The binder covers a surface of the bacterial repressor GalR made of an exposed strand edge, the loop leading into it and a neighbouring helix. All structures and changes in binding described here are computed predictions, not measurements.

Target: MASIRDIARIAGVSPASVSRILNNDPTFRINEASRARVIETAKRLHYSKSQKHPGPKQTDNQLSIALIMRYNKSREITDPYFLNLHKGINEEAKKWHLRIEQPFRIEDDDKNWADLAKFGAVLIEGEMTPAAIKQIQSINPHIIFIDVNTNIHNCNIVRNDFVEETSHILDTLYNLGHKNIVYIGGKSLVLDLDGKIACEKNDLRELTYLSWMKLHNLDQYCHSFITDWSTDSAFDAGKEILKLKDRPTAVIVGSDPMALGIYKAFNDASVNIPNNISVVSFDDVDINRFLTPTLSSVYMNTEEMRKTAVRLAKDLITEDIQIPLTITCHSQLNIRDSISKKK

Starting binder: MIDKELKKIKIKGYDIKYYKFIDPKTGEEMLALILLRKDNYPTELLSDLRKALNLDPKKPGKTITLDIVGDEIYFEVAANLIKGLRKLLK

A model of the two together, with the target as the first chain:
Amino acid sequence: MASIRDIARIAGVSPASVSRILNNDPTFRINEASRARVIETAKRLHYSKSQKHPGPKQTDNQLSIALIMRYNKSREITDPYFLNLHKGINEEAKKWHLRIEQPFRIEDDDKNWADLAKFGAVLIEGEMTPAAIKQIQSINPHIIFIDVNTNIHNCNIVRNDFVEETSHILDTLYNLGHKNIVYIGGKSLVLDLDGKIACEKNDLRELTYLSWMKLHNLDQYCHSFITDWSTDSAFDAGKEILKLKDRPTAVIVGSDPMALGIYKAFNDASVNIPNNISVVSFDDVDINRFLTPTLSSVYMNTEEMRKTAVRLAKDLITEDIQIPLTITCHSQLNIRDSISKKK
Amino acid sequence: MIDKELKKIKIKGYDIKYYKFIDPKTGEEMLALILLRKDNYPTELLSDLRKALNLDPKKPGKTITLDIVGDEIYFEVAANLIKGLRKLLK
């Protein structure tokens, strides 16, 4: 029975080139004679990608991705970051002729992890327990975690540069004269297979903030307000910030939706942004350009994250030998009107 | 800042700049590789890198860490693994 290696040997190209040609990879450049030789060789050898064992034929399912979203639909609607990421993943998959399905969300009550066996690869949003990861890998070995802040042993990961960019925000604020800087964010949650919280971890942005402040001998100003990531909880945290004996001159907020809560809390108390307190957040959603003042925020580089995750998924489907990749997509701080020099 | 001391190699039509350094934590000789990506994710090159670095499936797995910064991809490998890379690319 013919294999990709047999075709490669006869056609005089690499097995990777054979796979890319037979899967119609639009980024693969090769001369027409070599392409024709591969196609003719595959035809002469009666090659079939699914014909290794007697059993059900599933050749078309190899070009498919399951996208497993973390949050239920109502939470996703309130966070444009996740909406944009998911939309972009769907668009990128279409570009590569990969079918993408969303069979369930991790927080859903009725999940069927066994259904993942029919997909060529699985993109999973958010961190899960080591036990959950092992069980998912036993069902489908081609998994990629996206939007995860830490390394997961033996797993592919596409993530942000939270340590570097949080340090960059702090350096920027420090160079503008700010020393009394407060952090507002939430916990990073690790879920089990049932979608329940198995443990809570300090967010990497918070840990970076605490370390940076200590390194700069500013730990007397350290305040970390941990919320559930909602706009409402950030509004309440904003009111607590204004009760501090030494009010901060700058606040770092874990997400743009939370920054809206901070804006309202400060405005209700007649605290001016940026003149009294500078504000900077993460996500850089489009509405930030229309706030008063316009919100300085980190563009999380979701364009690169979605391109990379889909391309890595395609690579997992088509390649024989895999070492896990951790891919960090570096972000960019967009400075707007919500940051100023101290006083 | 442009490093005028960078060496160059061509792999799969990509121009790769590189330099050697000693990992301050382990003392291991390392290569830092910097490639300019273009319109396309360099799937074939990354596949070859993954194959070359899969040296022993029985030892604790190594994860390859990549940093995508604008149009550049940065990654680090142990310097003694460059021979495996050259075998795959010949």
């Amino acid at each position: 029975m013919a294999s990709i290696r047999d075709i490669a040997r006869i056609a005089g190209v690499s097995p990777a080139s054979v796979s890319r040609i037979l899967n119609n990879d639009p980024t693969f450049r090769i001369n027409e004679a070599s392409r024709a030789r591969v196609i003719e060789t595959a035809k002469r050898l009666h090659y079939s990608k699914s014909q290794k064992h007697p059993g059900p034929k599933q050749t078309d399912n190899q070009l498919s991705i399951a996208l497993i979203m973390r949050y239920n639909k109502s939470r996703e609607i309130t966070d444009p970051y996740f909406l944009n990421l998911h939309k972009g993943i769907n668009e990128e998959a279409k570009k590569w002729h990969l079918r993408i399905e969303q069979p369930f969300r991790i927080e859903d009550d009725d999940k069927n992890w066994a259904d993942l066996a029919k997909f060529g690869a699985v993109l999973i949003e958010g961190e899960m327990t080591p036990a959950a990861i092992k069980q998912i890998q036993s069902i489908n070995p081609h998994i990629i975690f996206i939007d995860v802040n830490t390394n997961i042993h033996n797993c592919n990961i596409v993530r942000n540069d939270f340590v570097e960019e949080t340090s960059h925000i702090l350096d920027t604020l420090y160079n503008l004269g700010h020393k009394n800087i407060v952090y507002i964010g939430g916990k990073s949650l690790v879920l089990d297979l049932d979608g329940k919280i198995a443990c809570e971890k300090n967010d990497l942005r918070e840990l970076t903030y605490l370390s940076w402040m200590k390194l700069h001998n500013l730990d007397q100003y350290c305040h970390s307000f941990i919320t559930d990531w909602s706009t409402d909880s950030a509004f309440d945290a904003g009111k607590e910030i204004l009760k501090l004996k030494d009010r901060p001159t700058a606040v770092i907020v874990g997400s743009d939706p939370m920054a809206l809560g901070i804006y309202k809390a400060f405005n209700d108390a007649s605290v001016n942004i940026p003149n009294n307190i500078s504000v900077v957040s993460f996500d850089d959603v489009d509405i930030n350009r229309f706030l008063t003042p316009t919100l300085s925020s980190v563009y999380m580089n979701t364009e690169e994250m979605r391109k990379t995750a889909v391309r890595l998924a395609k690579d997992l489907i088509t390649e024989d030998i895999q070492i896990p990749l951790t891919i960090t997509c570096h972000s960019q701080l967009n400075i707007r009107d919500s940051i100023s020099k101290k006083k | 800042m442009i490093d005028k001391e960078l060496k160059k190699i061509k792999i799969k039509g990509y121009d790769i700049k590189y330099y050697k350094f000693i990992d301050p934590k382990t003392g291991e000789e390392m290569l830092a590789l910097i490639l300019l990506r273009k319109d396309n994710y360099p799937t074939e090159l990354l596949s070859d890198l993954r194959k070359a670095l899969n040296l022993d499936p029985k030892k604790p797995g190594k994860t390859i860490t990549l940093d995508i910064v604008g149009d550049e991809i940065y990654f680090e490998v142990a310097a003694n693994l460059i021979k495996g890379l050259r075998k795959l690319l010949k």

At the start, the binder's fourth strand pairs with the target backbone from Pro324 to His330, while its first helix rests against target Arg311, Asp315 and Leu325. Each variant mutates the incumbent, the best binder so far.

## Variant 1

Q: What does p.Asn40Gly/p.Ile64Tyr/p.Leu66Tyr/p.Ile68His do?

A: Predicted binding is greatly reduced, and the start stays. Loop residue Asn40 only grazes GalR, but the three strand residues lie against target Leu325, Ile327 and Cys329. The variant has no reliable pose. Bulkier, more polar rings may fit this hydrophobic strip poorly, though no mutation is isolated.

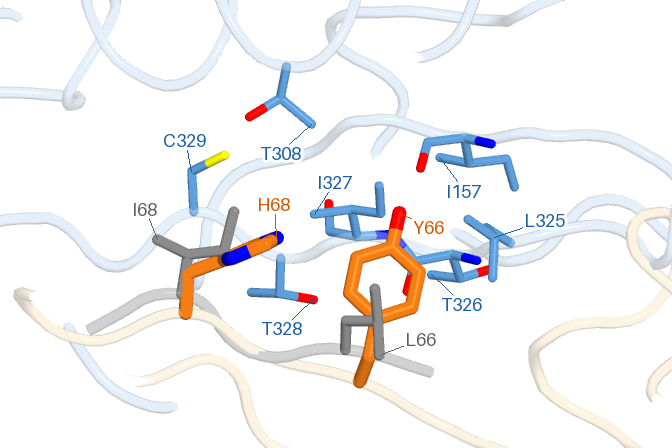
Mutations p.Leu66Tyr/p.Ile68His are overlaid on the earlier pose, old side chains gray and new ones orange, with target Leu325, Ile327 and Cys329 in blue. In every panel, a dashed line is a polar contact in that particular model; the discussion ignores those that don't recur across predictions.

## Variant 2

Q: How does p.Leu46Ala, in the first helix, fare?

A: The modelled interaction gets stronger, making this the incumbent. Neither side chain touches GalR steadily, but the binder shifts: its Tyr41 reaches target Glu92 and Trp96, and its Leu55 meets target Ile323. A smaller residue may let the helix settle differently.

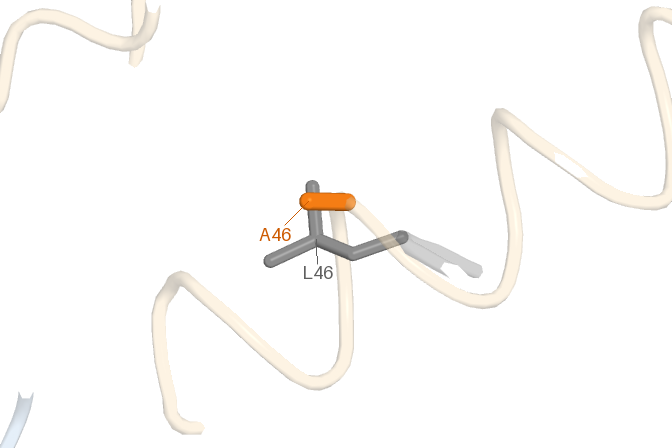
Mutation p.Leu46Ala is shown with no target residue near enough to draw.

## Variant 3

Q: What follows from the loop mutations p.Asn40Arg/p.Pro57Ala?

A: Predicted binding is improved, and both are carried forward. The contacts do not explain why: binder position 40 has no lasting partner either way, and alanine lies against target Gln322 as proline does.

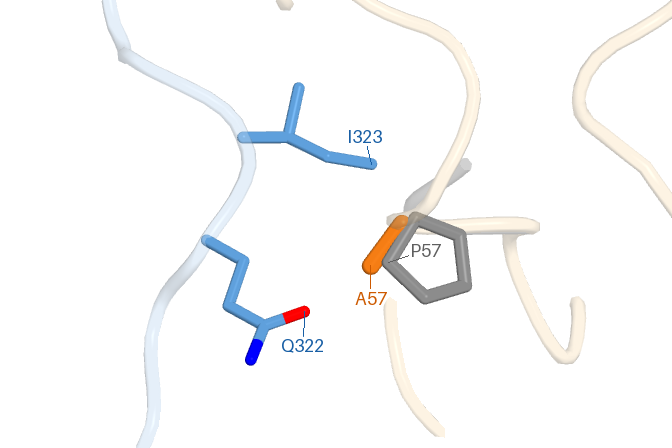
Mutation p.Pro57Ala appears beside target Gln322 and Ile323.

## Variant 4

Q: What is the effect of p.Ser47Asp/p.Ile64Trp, in helix and strand?

A: The modelled interaction gets much weaker, so neither is kept. In the incumbent, Ser47 hydrogen-bonds to target Glu319, and Ile64 fits against target Ile323 and Leu325. The variant cannot be placed with confidence. Aspartate could be repelled by the acidic loop, or tryptophan could crowd the strand pairing.

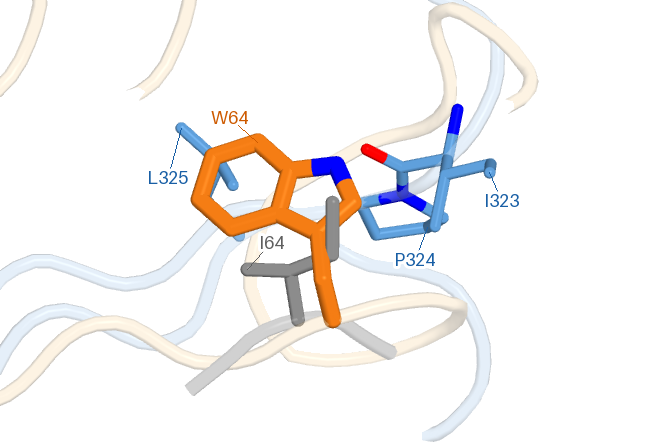
Mutation p.Ile64Trp is laid onto the earlier pose by target Ile323, Pro324 and Leu325.

## Variant 5

Q: How does p.Gly61Thr/p.Ile68Ser compare with the incumbent?

A: Predicted binding is sharply reduced, and the incumbent stands. Its loop residue Gly61 skims target His153 and Asn154, while its Ile68 nestles against target Glu304, Ile327 and Cys329. No dependable pose emerges afterwards. Serine probably gives up hydrophobic packing, but replacing flexible glycine might also strain the loop.

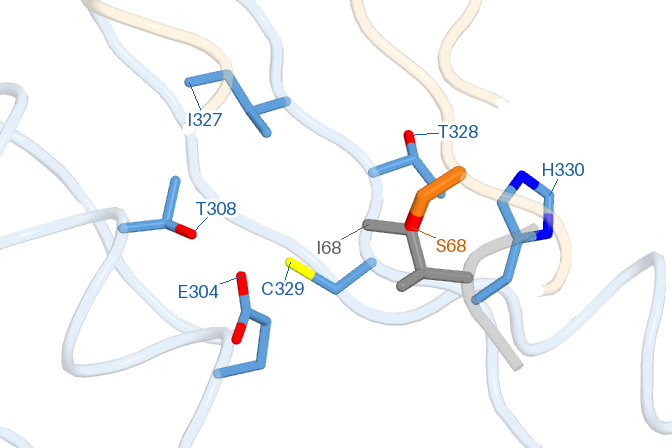
Mutation p.Ile68Ser sits among target Glu304, Thr308, Ile327 and Cys329.

## Variant 6

Q: What happens with p.Tyr41Glu/p.Arg50Gln/p.Ile64Val/p.Thr65His?

A: The modelled interaction gets stronger, and all four join the incumbent. Binder Glu41 trades tyrosine's hydrogen bond to target Glu92 for a salt bridge with target Lys95. Where the binder's Arg50 has no steady partner, Gln50 hydrogen-bonds to the target backbone at Gln322 and Ile323, a role that suits an amide. Val64 preserves the strand contacts, and His65 leans on target Thr326, which threonine only brushes. Binder Ala46 also reaches target Leu325, and binder Ser47 switches from target Glu319 to the Asp320 backbone. No single mutation can take the credit.

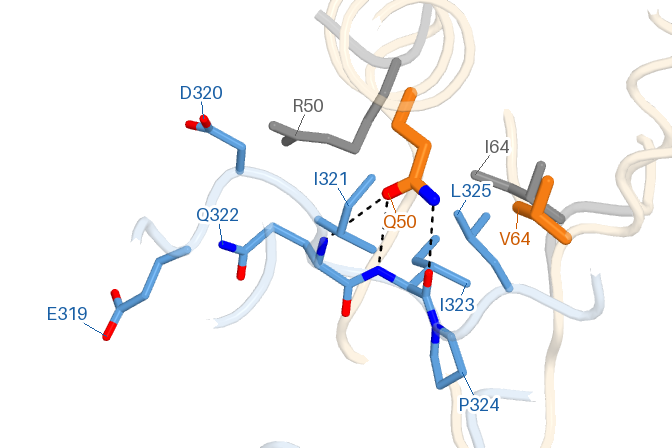
Mutations p.Arg50Gln/p.Ile64Val face the target stretch from Glu319 to Leu325.

## Variant 7

Q: What does p.Lys51Glu/p.Leu55Gly, in the helix and following loop, do?

A: It leaves predicted binding greatly reduced and is dropped. Binder Lys51 forms a salt bridge with target Asp320, and binder Leu55 covers target Ile323; the variant finds no convincing pose. Charge reversal, loss of the hydrophobic side chain or both may be responsible.

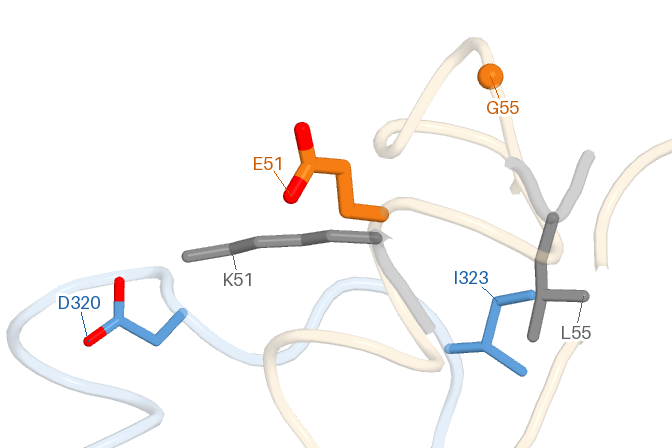
Mutations p.Lys51Glu/p.Leu55Gly are overlaid on the earlier pose near target Asp320 and Ile323.

## Variant 8

Q: How does p.Thr43Ser/p.Asp67Gln fare?

A: The modelled interaction gets far weaker, leaving the incumbent in place. Binder Thr43 touches target Leu312 and hydrogen-bonds to Asp315; serine instead lies by target Glu304, Lys307 and Thr308 in a shifted pose. Binder Arg37 loses its salt bridge to target Glu304. Since Gln67 retains the hydrogen bond to target His330, threonine's missing methyl group is a plausible but unproven cause.

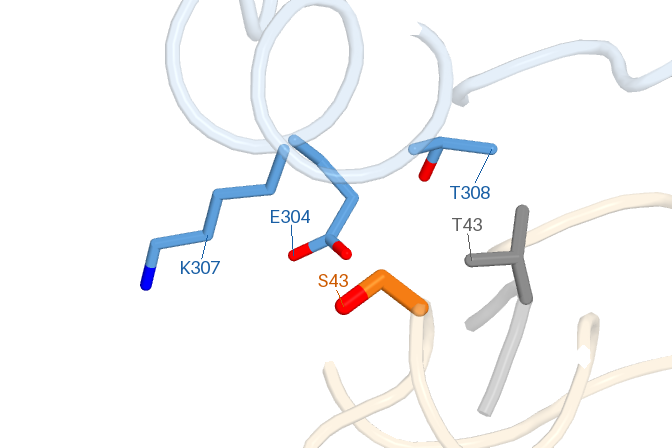
Mutation p.Thr43Ser is shown by target Glu304, Lys307 and Thr308, with the old binder laid onto the new pose.

## Variant 9

Q: What comes of p.Ala46Ile/p.Leu81Thr?

A: Predicted binding is much reduced, and both are discarded. Binder position 46 moves from target Leu325 to Ile327, and position 81 loses its faint touch on target Ile323. The pose shifts, separating binder Arg37 from target Glu304 and binder Thr43 from target Leu312 and Asp315. Together with variant 2, this suggests that bulk at 46 displaces the helix, although Thr81 may contribute.

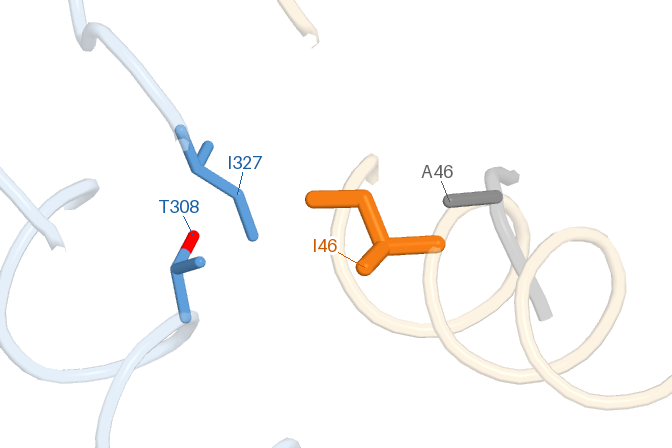
Mutation p.Ala46Ile appears by target Thr308 and Ile327, with the old binder superimposed on the new pose.

## Variant 10

Q: What does p.Thr43Tyr do on its own?

A: The modelled interaction gets weaker, so threonine stays. Tyrosine keeps the contacts with target Leu312 and Asp315 and adds Arg311, but binder Ala46 leaves target Leu325 and binder Ser47 leaves target Asp320. The large ring may lever the rest of the helix away.

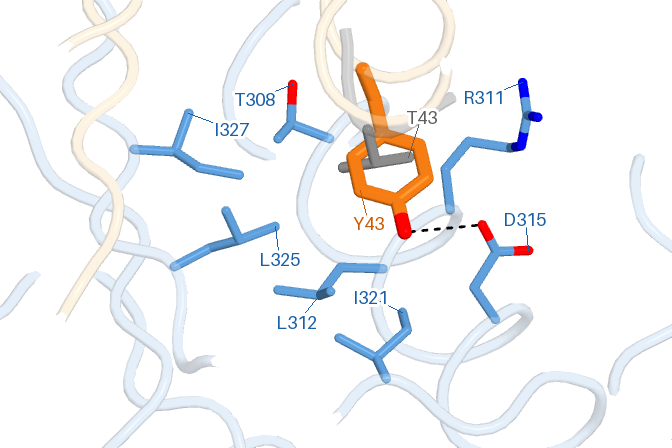
Mutation p.Thr43Tyr lies near target Arg311, Leu312 and Asp315.

## Variant 11

Q: What is the effect of p.Glu41Trp/p.Thr43Tyr/p.Ser47Trp/p.Leu66Gln?

A: Predicted binding is severely reduced, and none is retained. The original residues engage target Lys95, Asp315, Asp320 and Ile327, respectively; the variant has no trustworthy placement. Three large rings may crowd the interface, and polar glutamine may be a poor partner for target Ile327, but these effects cannot be separated.

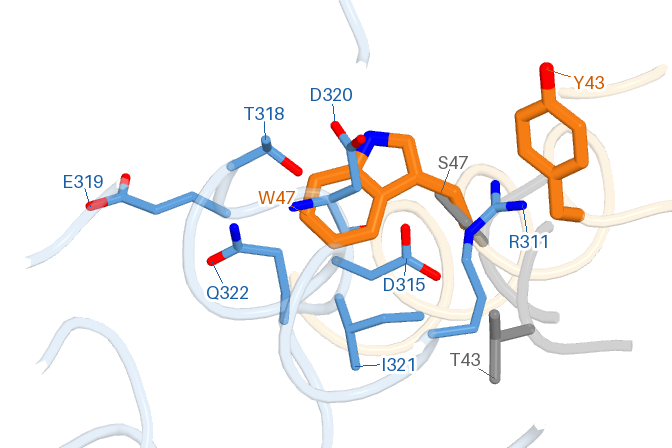
Mutations p.Thr43Tyr/p.Ser47Trp are laid onto the earlier pose near target Arg311, Asp315 and Asp320.

## Variant 12

Q: How does p.Leu31Tyr/p.Val64Ile/p.His65Thr/p.Ala78Tyr compare?

A: The modelled interaction gets much weaker, and the incumbent holds. Restoring binder Ile64 changes no partners, while Thr65 loosens the contact with target Thr326. Binder positions 31 and 78 have no steady target contact before or after. The contacts hardly explain so large a drop; the tyrosines might disturb the binder's own fold.

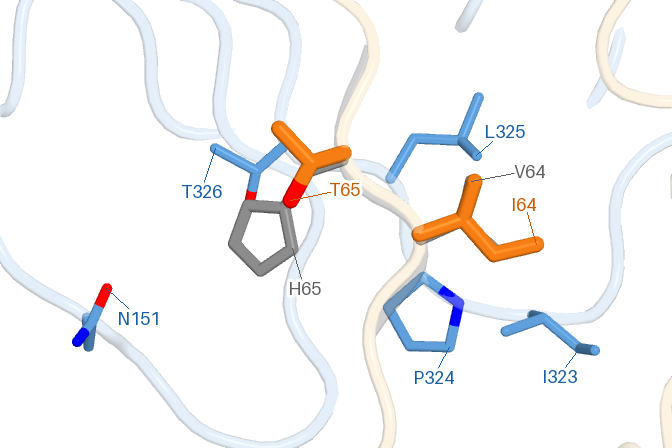
Mutations p.Val64Ile/p.His65Thr run alongside target Ile323 to Thr326.

## Variant 13

Q: What happens with p.Glu41Ala?

A: Predicted binding is essentially unchanged, and the incumbent keeps Glu41. Alanine still touches target Arg311 but gives up Trp96 and the Lys95 salt bridge. That bridge seems dispensable, perhaps because binder Glu44 now pairs with target Arg311.

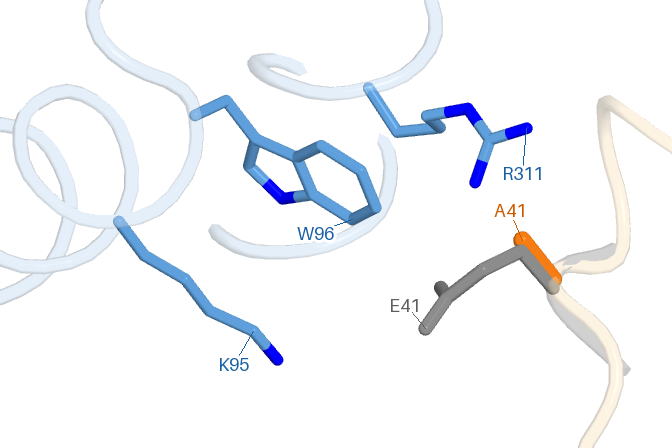
Mutation p.Glu41Ala is drawn with target Lys95, Trp96 and Arg311.

## Variant 14

Q: What does the loop mutation p.Arg37Lys do?

A: With lysine the modelled interaction gets weaker, so arginine remains. Both form a salt bridge with target Glu304. Elsewhere, binder Glu41 gains one with target Arg311, while binder Thr63 loses target Leu325 and Thr326. That loss also occurs without penalty in variant 13, so the contacts offer no clear explanation; arginine's broader charged group may simply fit better.

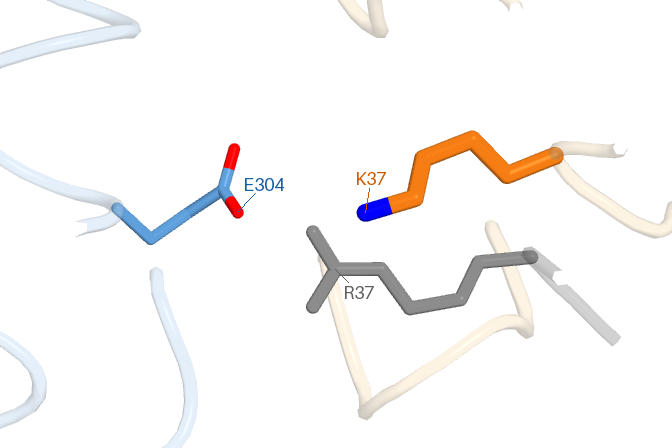
Mutation p.Arg37Lys faces target Glu304.

## What GalR wants from a binder

The best design overall is variant 6, carrying p.Asn40Arg/p.Tyr41Glu/p.Leu46Ala/p.Arg50Gln/p.Pro57Ala/p.Ile64Val/p.Thr65His. Its predicted binding is greatly improved over the start, and its interface is modelled with confidence.

Final binder: MIDKELKKIKIKGYDIKYYKFIDPKTGEEMLALILLRKDREPTELASDLQKALNLDAKKPGKTVHLDIVGDEIYFEVAANLIKGLRKLLK

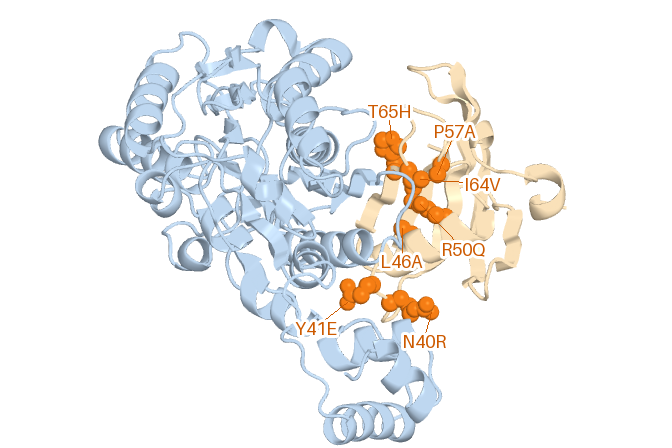
The final complex shows GalR in pale blue and the binder in pale orange, with side chains that differ from the start as orange spheres.

The predictions favor a binder strand paired with target Pro324 to His330, with aliphatic side chains at binder positions 64, 66 and 68 covering the hydrophobic strip. In the binder's helix, they favor threonine at 43 and a small residue at 46; in the preceding loop, arginine at 37 opposite target Glu304. Binder Ser47, Gln50 and Lys51 supply polar partners for the target's Asp320 to Ile323 loop, and Leu55 a hydrophobic one, although support for these and the strand side chains comes only from combined mutations. Binder position 41 accepts glutamate or alanine.

The predictions argue against extra bulk at 43 or 46 and, less certainly, against aromatic or polar replacements at 64, 66 and 68, and negative charge facing target Glu319 and Asp320.